Target: the bacterial type II toxin-antitoxin system RelE/ParE family toxin.

Target sequence: MTWEVQLTPYAEAELLALPADMRSRFLHVAELLAEFGPQRIGMPHVRHLEGKLWEIRMTGRDGIARAIYFARAEQRLVVLHVFAKKTQKTPRRAIETAYCRMKED

Starting nanobody sequence: QVQLVETGGGLVQPGGSLRLSCAASGFTFSDFSMGWARQVPGKGLEWVSRIYVGGGQYYQDSVKGRFTISRDNAKSTVYLQMNSLKPEDTAVYYCAKPVIIRGRLIYLWGQGTQVTVSS

Structure prediction before any mutation:
């Protein structure tokens, strides 16, 4: 086990507000990232967005959610923003929120 | 509250077998990966095996081919079948469940069950 997965306080609150099945899907992907590292984990679990930003994909019976993260020094993944979606496309505003939170990290 | 209760440990001769069980409660068992870790005397805690949601399995190299993880979702129980046991397998074995606490992915485990393999 070589990576640590952390959530900012904002992202943790957003995760806790999701339905239980989405929280479980997040945790499953987070375990894969922690065990195998971000370089070994790709679709369908994660997708590159832009720059340093990546997203965890959570699809369940009741909808779609995403968690935006980046890789930090010392083998840490920091989850910046967790949100539910109506469509498959990640909105520009979600990416902007993640950038703002990354600067404050 | 989440509870994990490990049973099935004991004293066994080299080459013997044991089956560990972990009874889980307080969460929707089938939604979570489960695993076994061990505390070997003089070493830190190390992963032994994991069983992921969807059925994938991980084994550390030293136990591959000898140990088998399985789960029974109807009984909320994860198992570790340990065959061809060796003295270096002597450890306290812990069942593990992932959680997020204070923004960190960590694992909860129970009190553990002692496995002793002696000649």

All structures and binding outcomes here are computed, not measured.

## Design 1: Val53 and Tyr58

In the binder's CDR2, Val53 grazes target His28 and Tyr58 grazes target Glu35. Is leucine in place of Val53, with threonine in place of Tyr58, expected to increase affinity?

Prediction: Yes, an increase is expected. Leu53 rests against target His28, and Thr58 against target Phe36. Closer packing probably helps, though neither mutation can be credited alone. This design becomes the baseline.

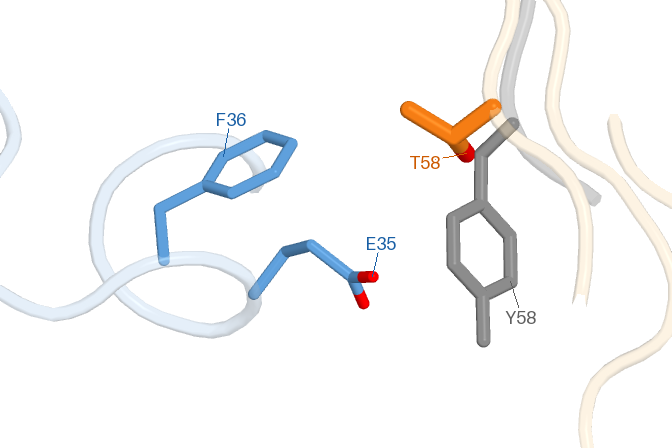
Threonine (orange) in place of binder Tyr58 (gray), with target Glu35 and Phe36 (blue). Only one of the repeated predictions is pictured each time, with dashes for its possible hydrogen bonds; only those that persist from model to model count as bonds in the text.

## Design 2: Ser33

Ser33, in the binder's CDR1, hydrogen-bonds to Glu31 on a target helix. How does glycine in place of Ser33 affect binding?

Prediction: Favourably; modelled binding improves. The hydrogen bond goes, and binder Tyr52 shifts its packing from target His28 to Glu31. Room here may be worth more than the bond. Gly33 joins the baseline.

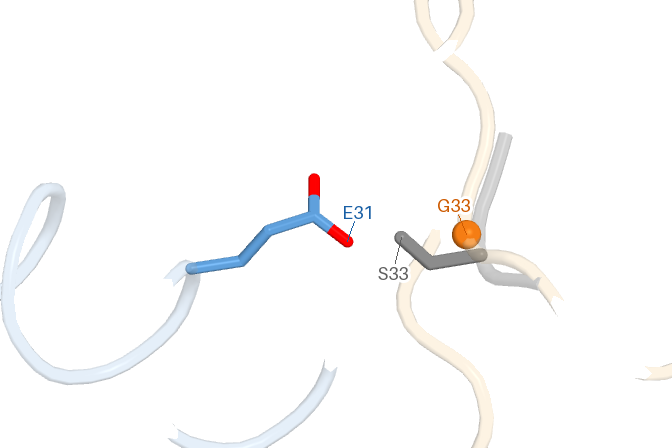
Glycine in place of binder Ser33, with target Glu31.

## Design 3: Ile106

Ile106, in the binder's CDR3, has no lasting contact with the target. Does serine in place of Ile106 hurt or help?

Prediction: It helps predicted binding, and Ser106 is kept. Serine makes no lasting contact either, so the contacts do not explain the gain.

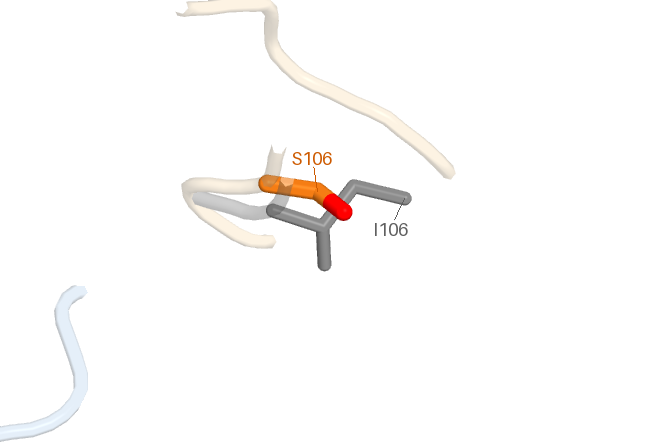
Serine in place of binder Ile106, with no target residue near enough to draw.

## Design 4: Tyr52 and Pro98

Binder Tyr52 (CDR2) lies against target Glu31, Leu32 and Phe36 and hydrogen-bonds to Glu35; binder Pro98 (CDR3) touches target Glu31. Is arginine in place of Tyr52, with phenylalanine in place of Pro98, expected to increase affinity?

Prediction: No; a large decrease is expected, and the baseline stands. The binder cannot be placed reliably on the target, so contacts cannot show which mutation is responsible.

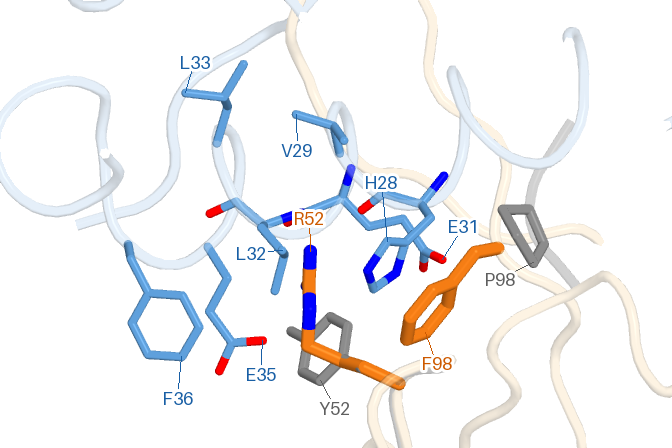
Arginine and phenylalanine in place of binder Tyr52 and Pro98, overlaid on the baseline pose, with target residues including Glu31, Leu32, Glu35 and Phe36.

## Design 5: Pro98

Binder Pro98 sits against target Glu31. What is the effect of arginine in place of Pro98?

Prediction: Very unfavourable; computed binding suffers greatly, and proline stays. Arg98 still meets Glu31, but binder Tyr107 loses its hydrogen bond to that residue and binder Leu105 its packing there. Binder Thr58 also leaves target Phe36. The bulky side chain probably disrupts a site that suits compact, rigid proline.

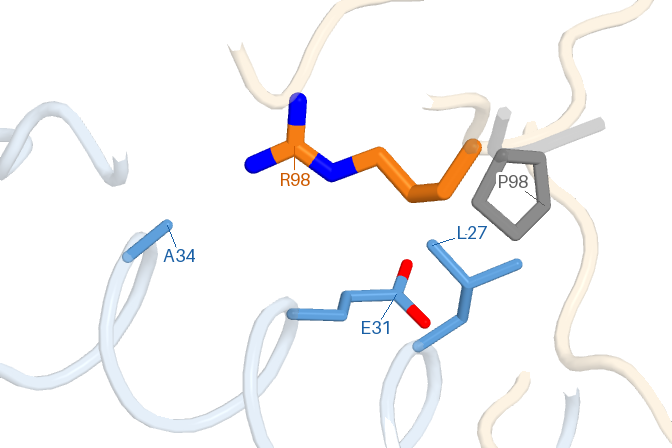
Arginine in place of binder Pro98, with target Leu27, Glu31 and Ala34.

## Design 6: Gly33 and Val99

Binder Gly33 and Val99 (CDR3) only brush target Glu31 and Leu27, respectively. Does arginine in place of Gly33, with methionine in place of Val99, hurt or help?

Prediction: It hurts modelled binding badly, and neither is kept. Met99 stays peripheral. Arg33 forms a salt bridge with target Glu31, as does binder Asp31 with target Arg61. However, binder Tyr52 trades target Glu31 and Leu32 for His28, which binder Leu53 releases. Crowding by arginine is plausible, though its effect is not isolated.

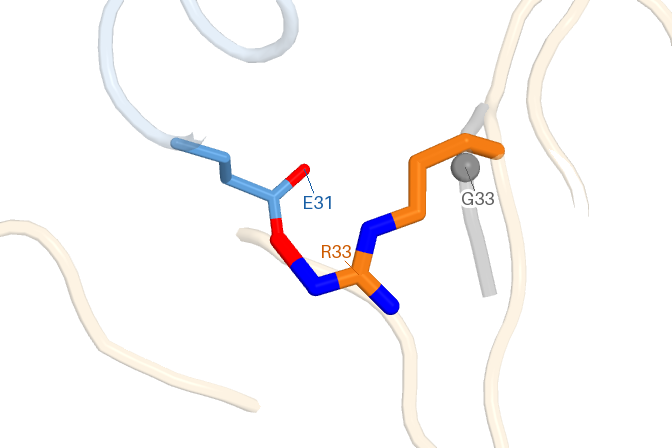
Arginine in place of binder Gly33, with target Glu31.

## Design 7: Tyr52

Binder Tyr52 spans target Glu31, Leu32, Glu35 and Phe36. Is asparagine in place of Tyr52 expected to increase affinity?

Prediction: No; a decrease is expected, so tyrosine stays. Asn52 touches target His28 instead, and seems too short to cover the ring's patch.

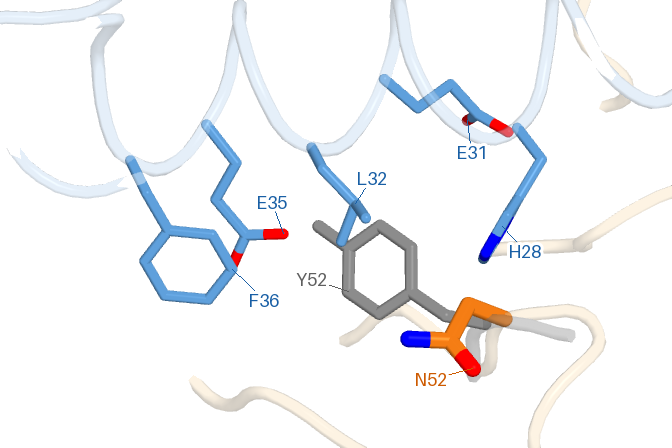
Asparagine in place of binder Tyr52, with target His28, Glu31, Leu32, Glu35 and Phe36.

## Design 8: Tyr52

The patch under binder Tyr52 includes the target's hydrophobic Leu32 and Phe36. How does threonine in place of Tyr52 affect binding?

Prediction: Unfavourably; predicted binding suffers, and the baseline stands. Thr52 reaches only target His28, while binder Thr58 and Leu105 lose packing against target Phe36 and Val5, respectively. Insufficient reach is again the likely cause.

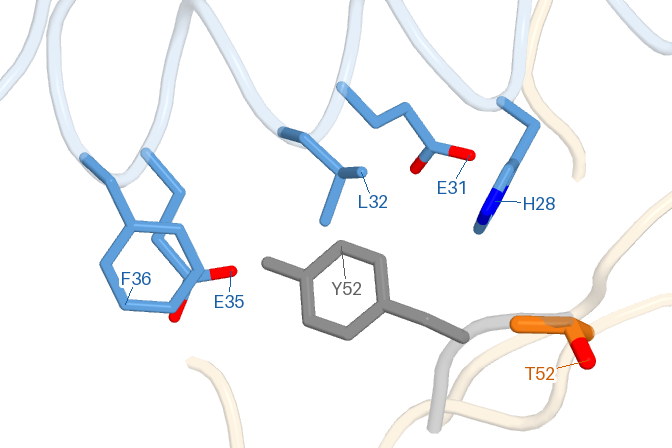
Threonine in place of binder Tyr52, with target His28, Glu31, Leu32, Glu35 and Phe36.

## Design 9: Tyr52

Binder Tyr52 combines its packing with a hydrogen bond to target Glu35. Does lysine in place of Tyr52 hurt or help?

Prediction: Neither; computed binding is about the same, and tyrosine stays. Lys52 lies along target Leu32 and Phe36 and forms a salt bridge with Glu35. Its long carbon chain and charged tip may together stand in for tyrosine.

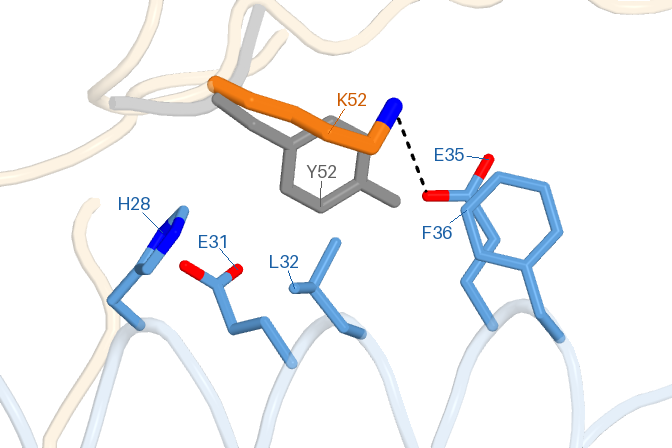
Lysine in place of binder Tyr52, with target His28, Glu31, Leu32, Glu35 and Phe36.

## Design 10: Phe32

Binder Phe32 (CDR1) contacts target Ser24 and Leu27. Is isoleucine in place of Phe32 expected to increase affinity?

Prediction: No; little change is expected, and the baseline stands. Ile32 keeps those contacts, although binder Thr58 loses target Phe36. A hydrophobic side chain without a ring appears sufficient.

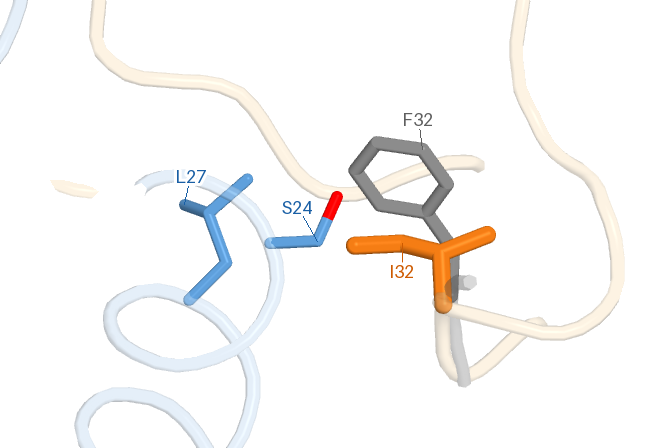
Isoleucine in place of binder Phe32, with target Ser24 and Leu27.

## Design 11: Gly33

Binder Gly33 scarcely meets target Glu31. What is the effect of glutamate in place of Gly33?

Prediction: Very unfavourable; modelled binding falls sharply, and glycine stays. Glu33 hydrogen-bonds to target His28 but brings negative charge beside Glu31. Binder Tyr52, Leu53 and Thr58 all lose packing, suggesting both repulsion and crowding.

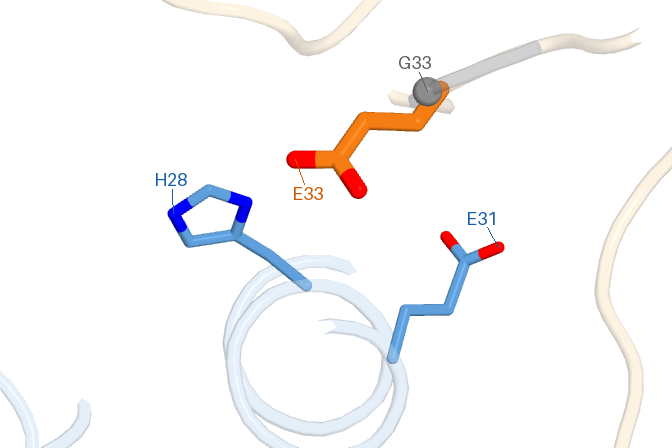
Glutamate in place of binder Gly33, with target His28 and Glu31.

## Design 12: Tyr52

Binder Tyr52 covers target Glu31, Leu32 and Phe36 and hydrogen-bonds to Glu35. Does phenylalanine in place of Tyr52 hurt or help?

Prediction: It helps predicted binding, and Phe52 enters the baseline. The ring keeps its packing and now leans on Glu35 too, although binder Arg104 loses touch with target Gln6. The hydroxyl's bond may not have repaid the cost of shedding water.

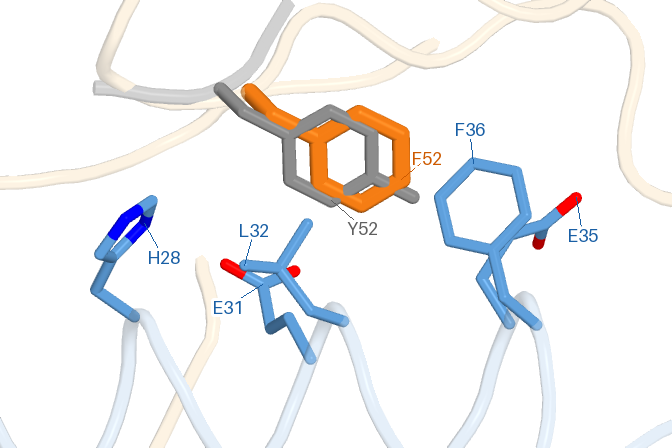
Phenylalanine in place of binder Tyr52, with target His28, Glu31, Leu32, Glu35 and Phe36.

## Design 13: Gly103

The backbone of binder Gly103 (CDR3) hydrogen-bonds to target Glu12 and to the backbone of target Leu7. Is methionine in place of Gly103 expected to increase affinity?

Prediction: No; essentially no change is expected, and glycine stays. Met103 keeps these bonds and adds packing against target Pro9 and Glu12. The backbone seems to do the work here.

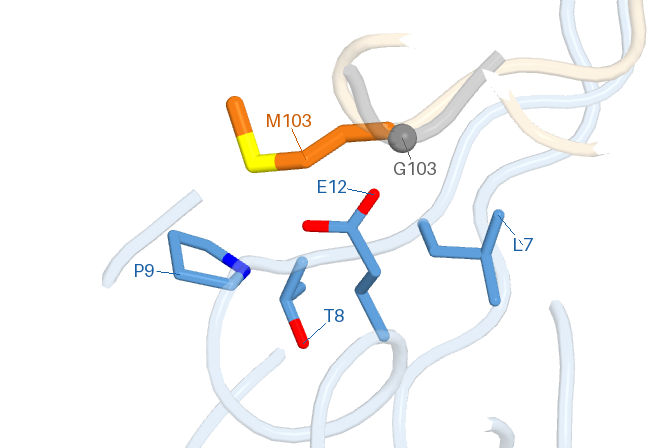
Methionine in place of binder Gly103, with target Leu7, Thr8, Pro9 and Glu12.

## Design 14: Phe52 and Tyr107

Binder Phe52 covers target Glu31, Leu32, Glu35 and Phe36; binder Tyr107 (CDR3) hydrogen-bonds to target Glu31. How does valine in place of Phe52, with aspartate in place of Tyr107, affect binding?

Prediction: Very unfavourably; computed binding suffers greatly, and neither is kept. Val52 reaches only target His28, binder Thr58 loses its packing, and Asp107 sets a like charge near target Glu31. Lost packing and repulsion may both contribute.

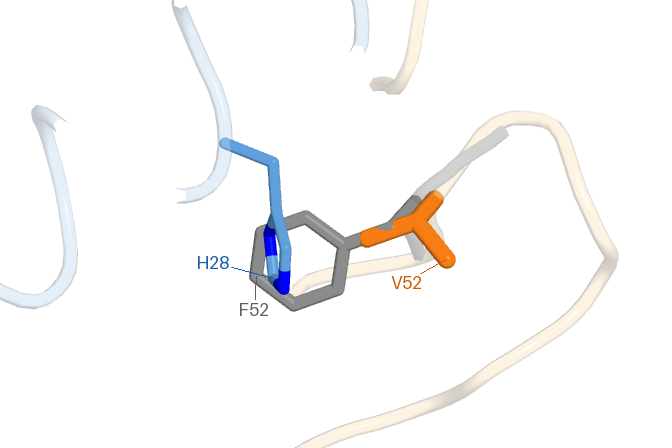
Valine in place of binder Phe52, with the baseline binder overlaid on the new pose beside target His28.

## Design 15: Gly33

Binder Gly33 just skims target Glu31. With Phe52 now in the binder, does serine in place of Gly33 hurt or help?

Prediction: It hurts modelled binding, so glycine stays. Serine regains its hydrogen bond to Glu31, but the space or backbone freedom of glycine apparently matters more.

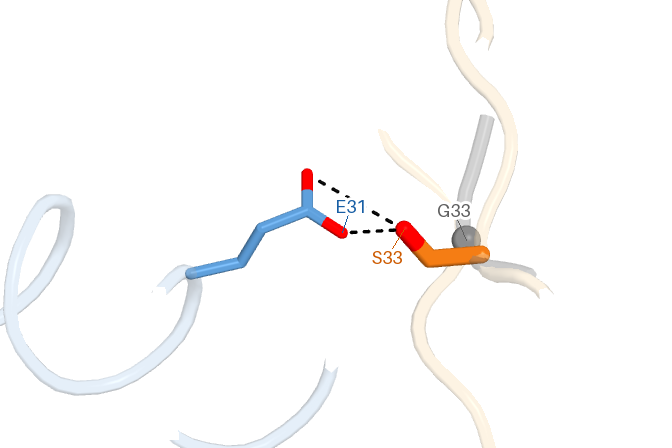
Serine in place of binder Gly33, with target Glu31.

## Design 16: Thr58 and Val99

Binder Thr58 rests against target Glu35 and Phe36, while binder Val99 grazes target Leu27. Is asparagine in place of Thr58, with isoleucine in place of Val99, expected to increase affinity?

Prediction: No; a decrease is expected, and the baseline stands. Asn58 exchanges packing for a hydrogen bond to Glu35, and Ile99 remains marginal. The lost packing is a plausible cause, but the mutations are not separated.

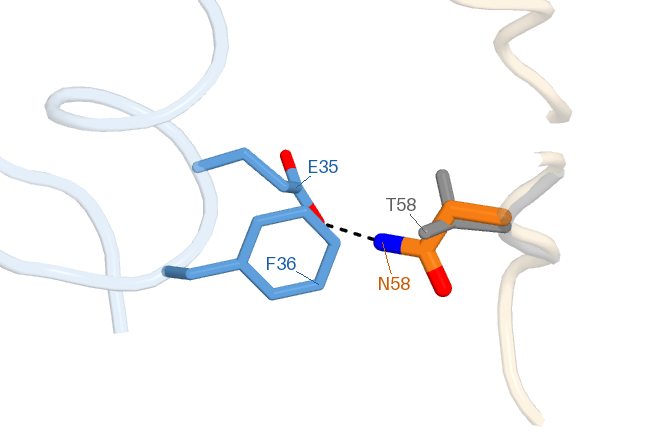
Asparagine in place of binder Thr58, with target Glu35 and Phe36.

## Design 17: Gly33

Binder Gly33 hardly touches target Glu31, which binder Phe52 lies against. What is the effect of glutamate in place of Gly33 on this baseline?

Prediction: Very unfavourable; predicted binding drops steeply, and glycine stays. Glu33 again bonds to target His28 and probably repels Glu31. Binder Phe52 loses target Glu31 and Glu35, and binder Thr58 also leaves Glu35.

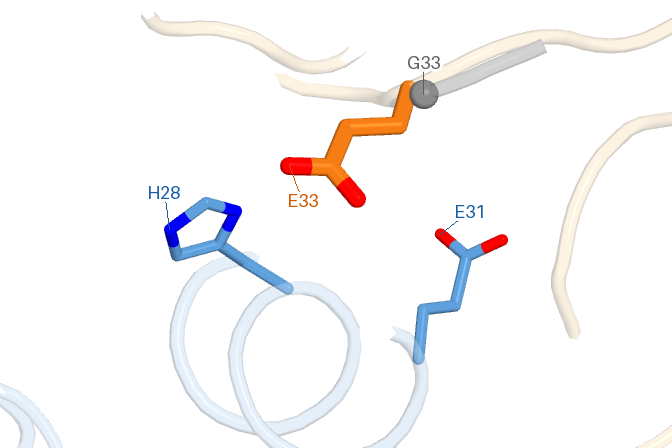
Glutamate in place of binder Gly33, with target His28 and Glu31.

## What this target wants

Design 12 is the best overall, with predicted binding far better than the start. It carries Gly33, Phe52, Leu53, Thr58 and Ser106.

Final sequence: QVQLVETGGGLVQPGGSLRLSCAASGFTFSDFGMGWARQVPGKGLEWVSRIFLGGGQTYQDSVKGRFTISRDNAKSTVYLQMNSLKPEDTAVYYCAKPVIIRGRLSYLWGQGTQVTVSS

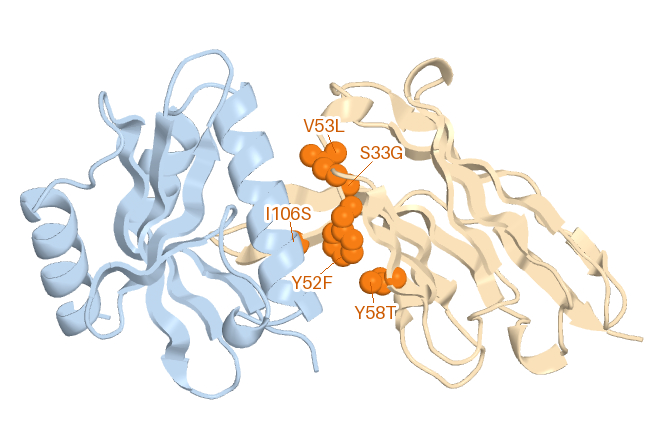
The final complex, with the target pale blue, the binder pale orange and side chains that differ from the start as orange spheres.

The predictions favour close packing along the target's helical surface from Ser24 to Phe36. Binder position 52 does best with phenylalanine, followed by tyrosine or lysine. Leu53 and Thr58 are favoured as a pair, along with glycine at 33, proline at 98 and a hydrophobic residue at 32. Serine is preferred to isoleucine at 106, for unclear reasons.

In the modelled interface, binder Arg50 forms salt bridges with target Glu31 and Glu35, and binder Tyr107 hydrogen-bonds to target Glu31. Binder Gly103 and Leu105 pair through their backbones with the target strand at Leu7 and Val5, binder Arg104 bridges to target Glu4, and binder Ile100 nestles against target Leu7, Glu12, Phe26 and Leu27. Of these binder positions, only 103 is varied alone, and it tolerates methionine.

The predictions argue against negative charge near target Glu31, bulk at binder positions 33 and 98, and short side chains at 52. Around that glutamate, an added hydrogen bond or salt bridge is unlikely to make up for disturbed packing.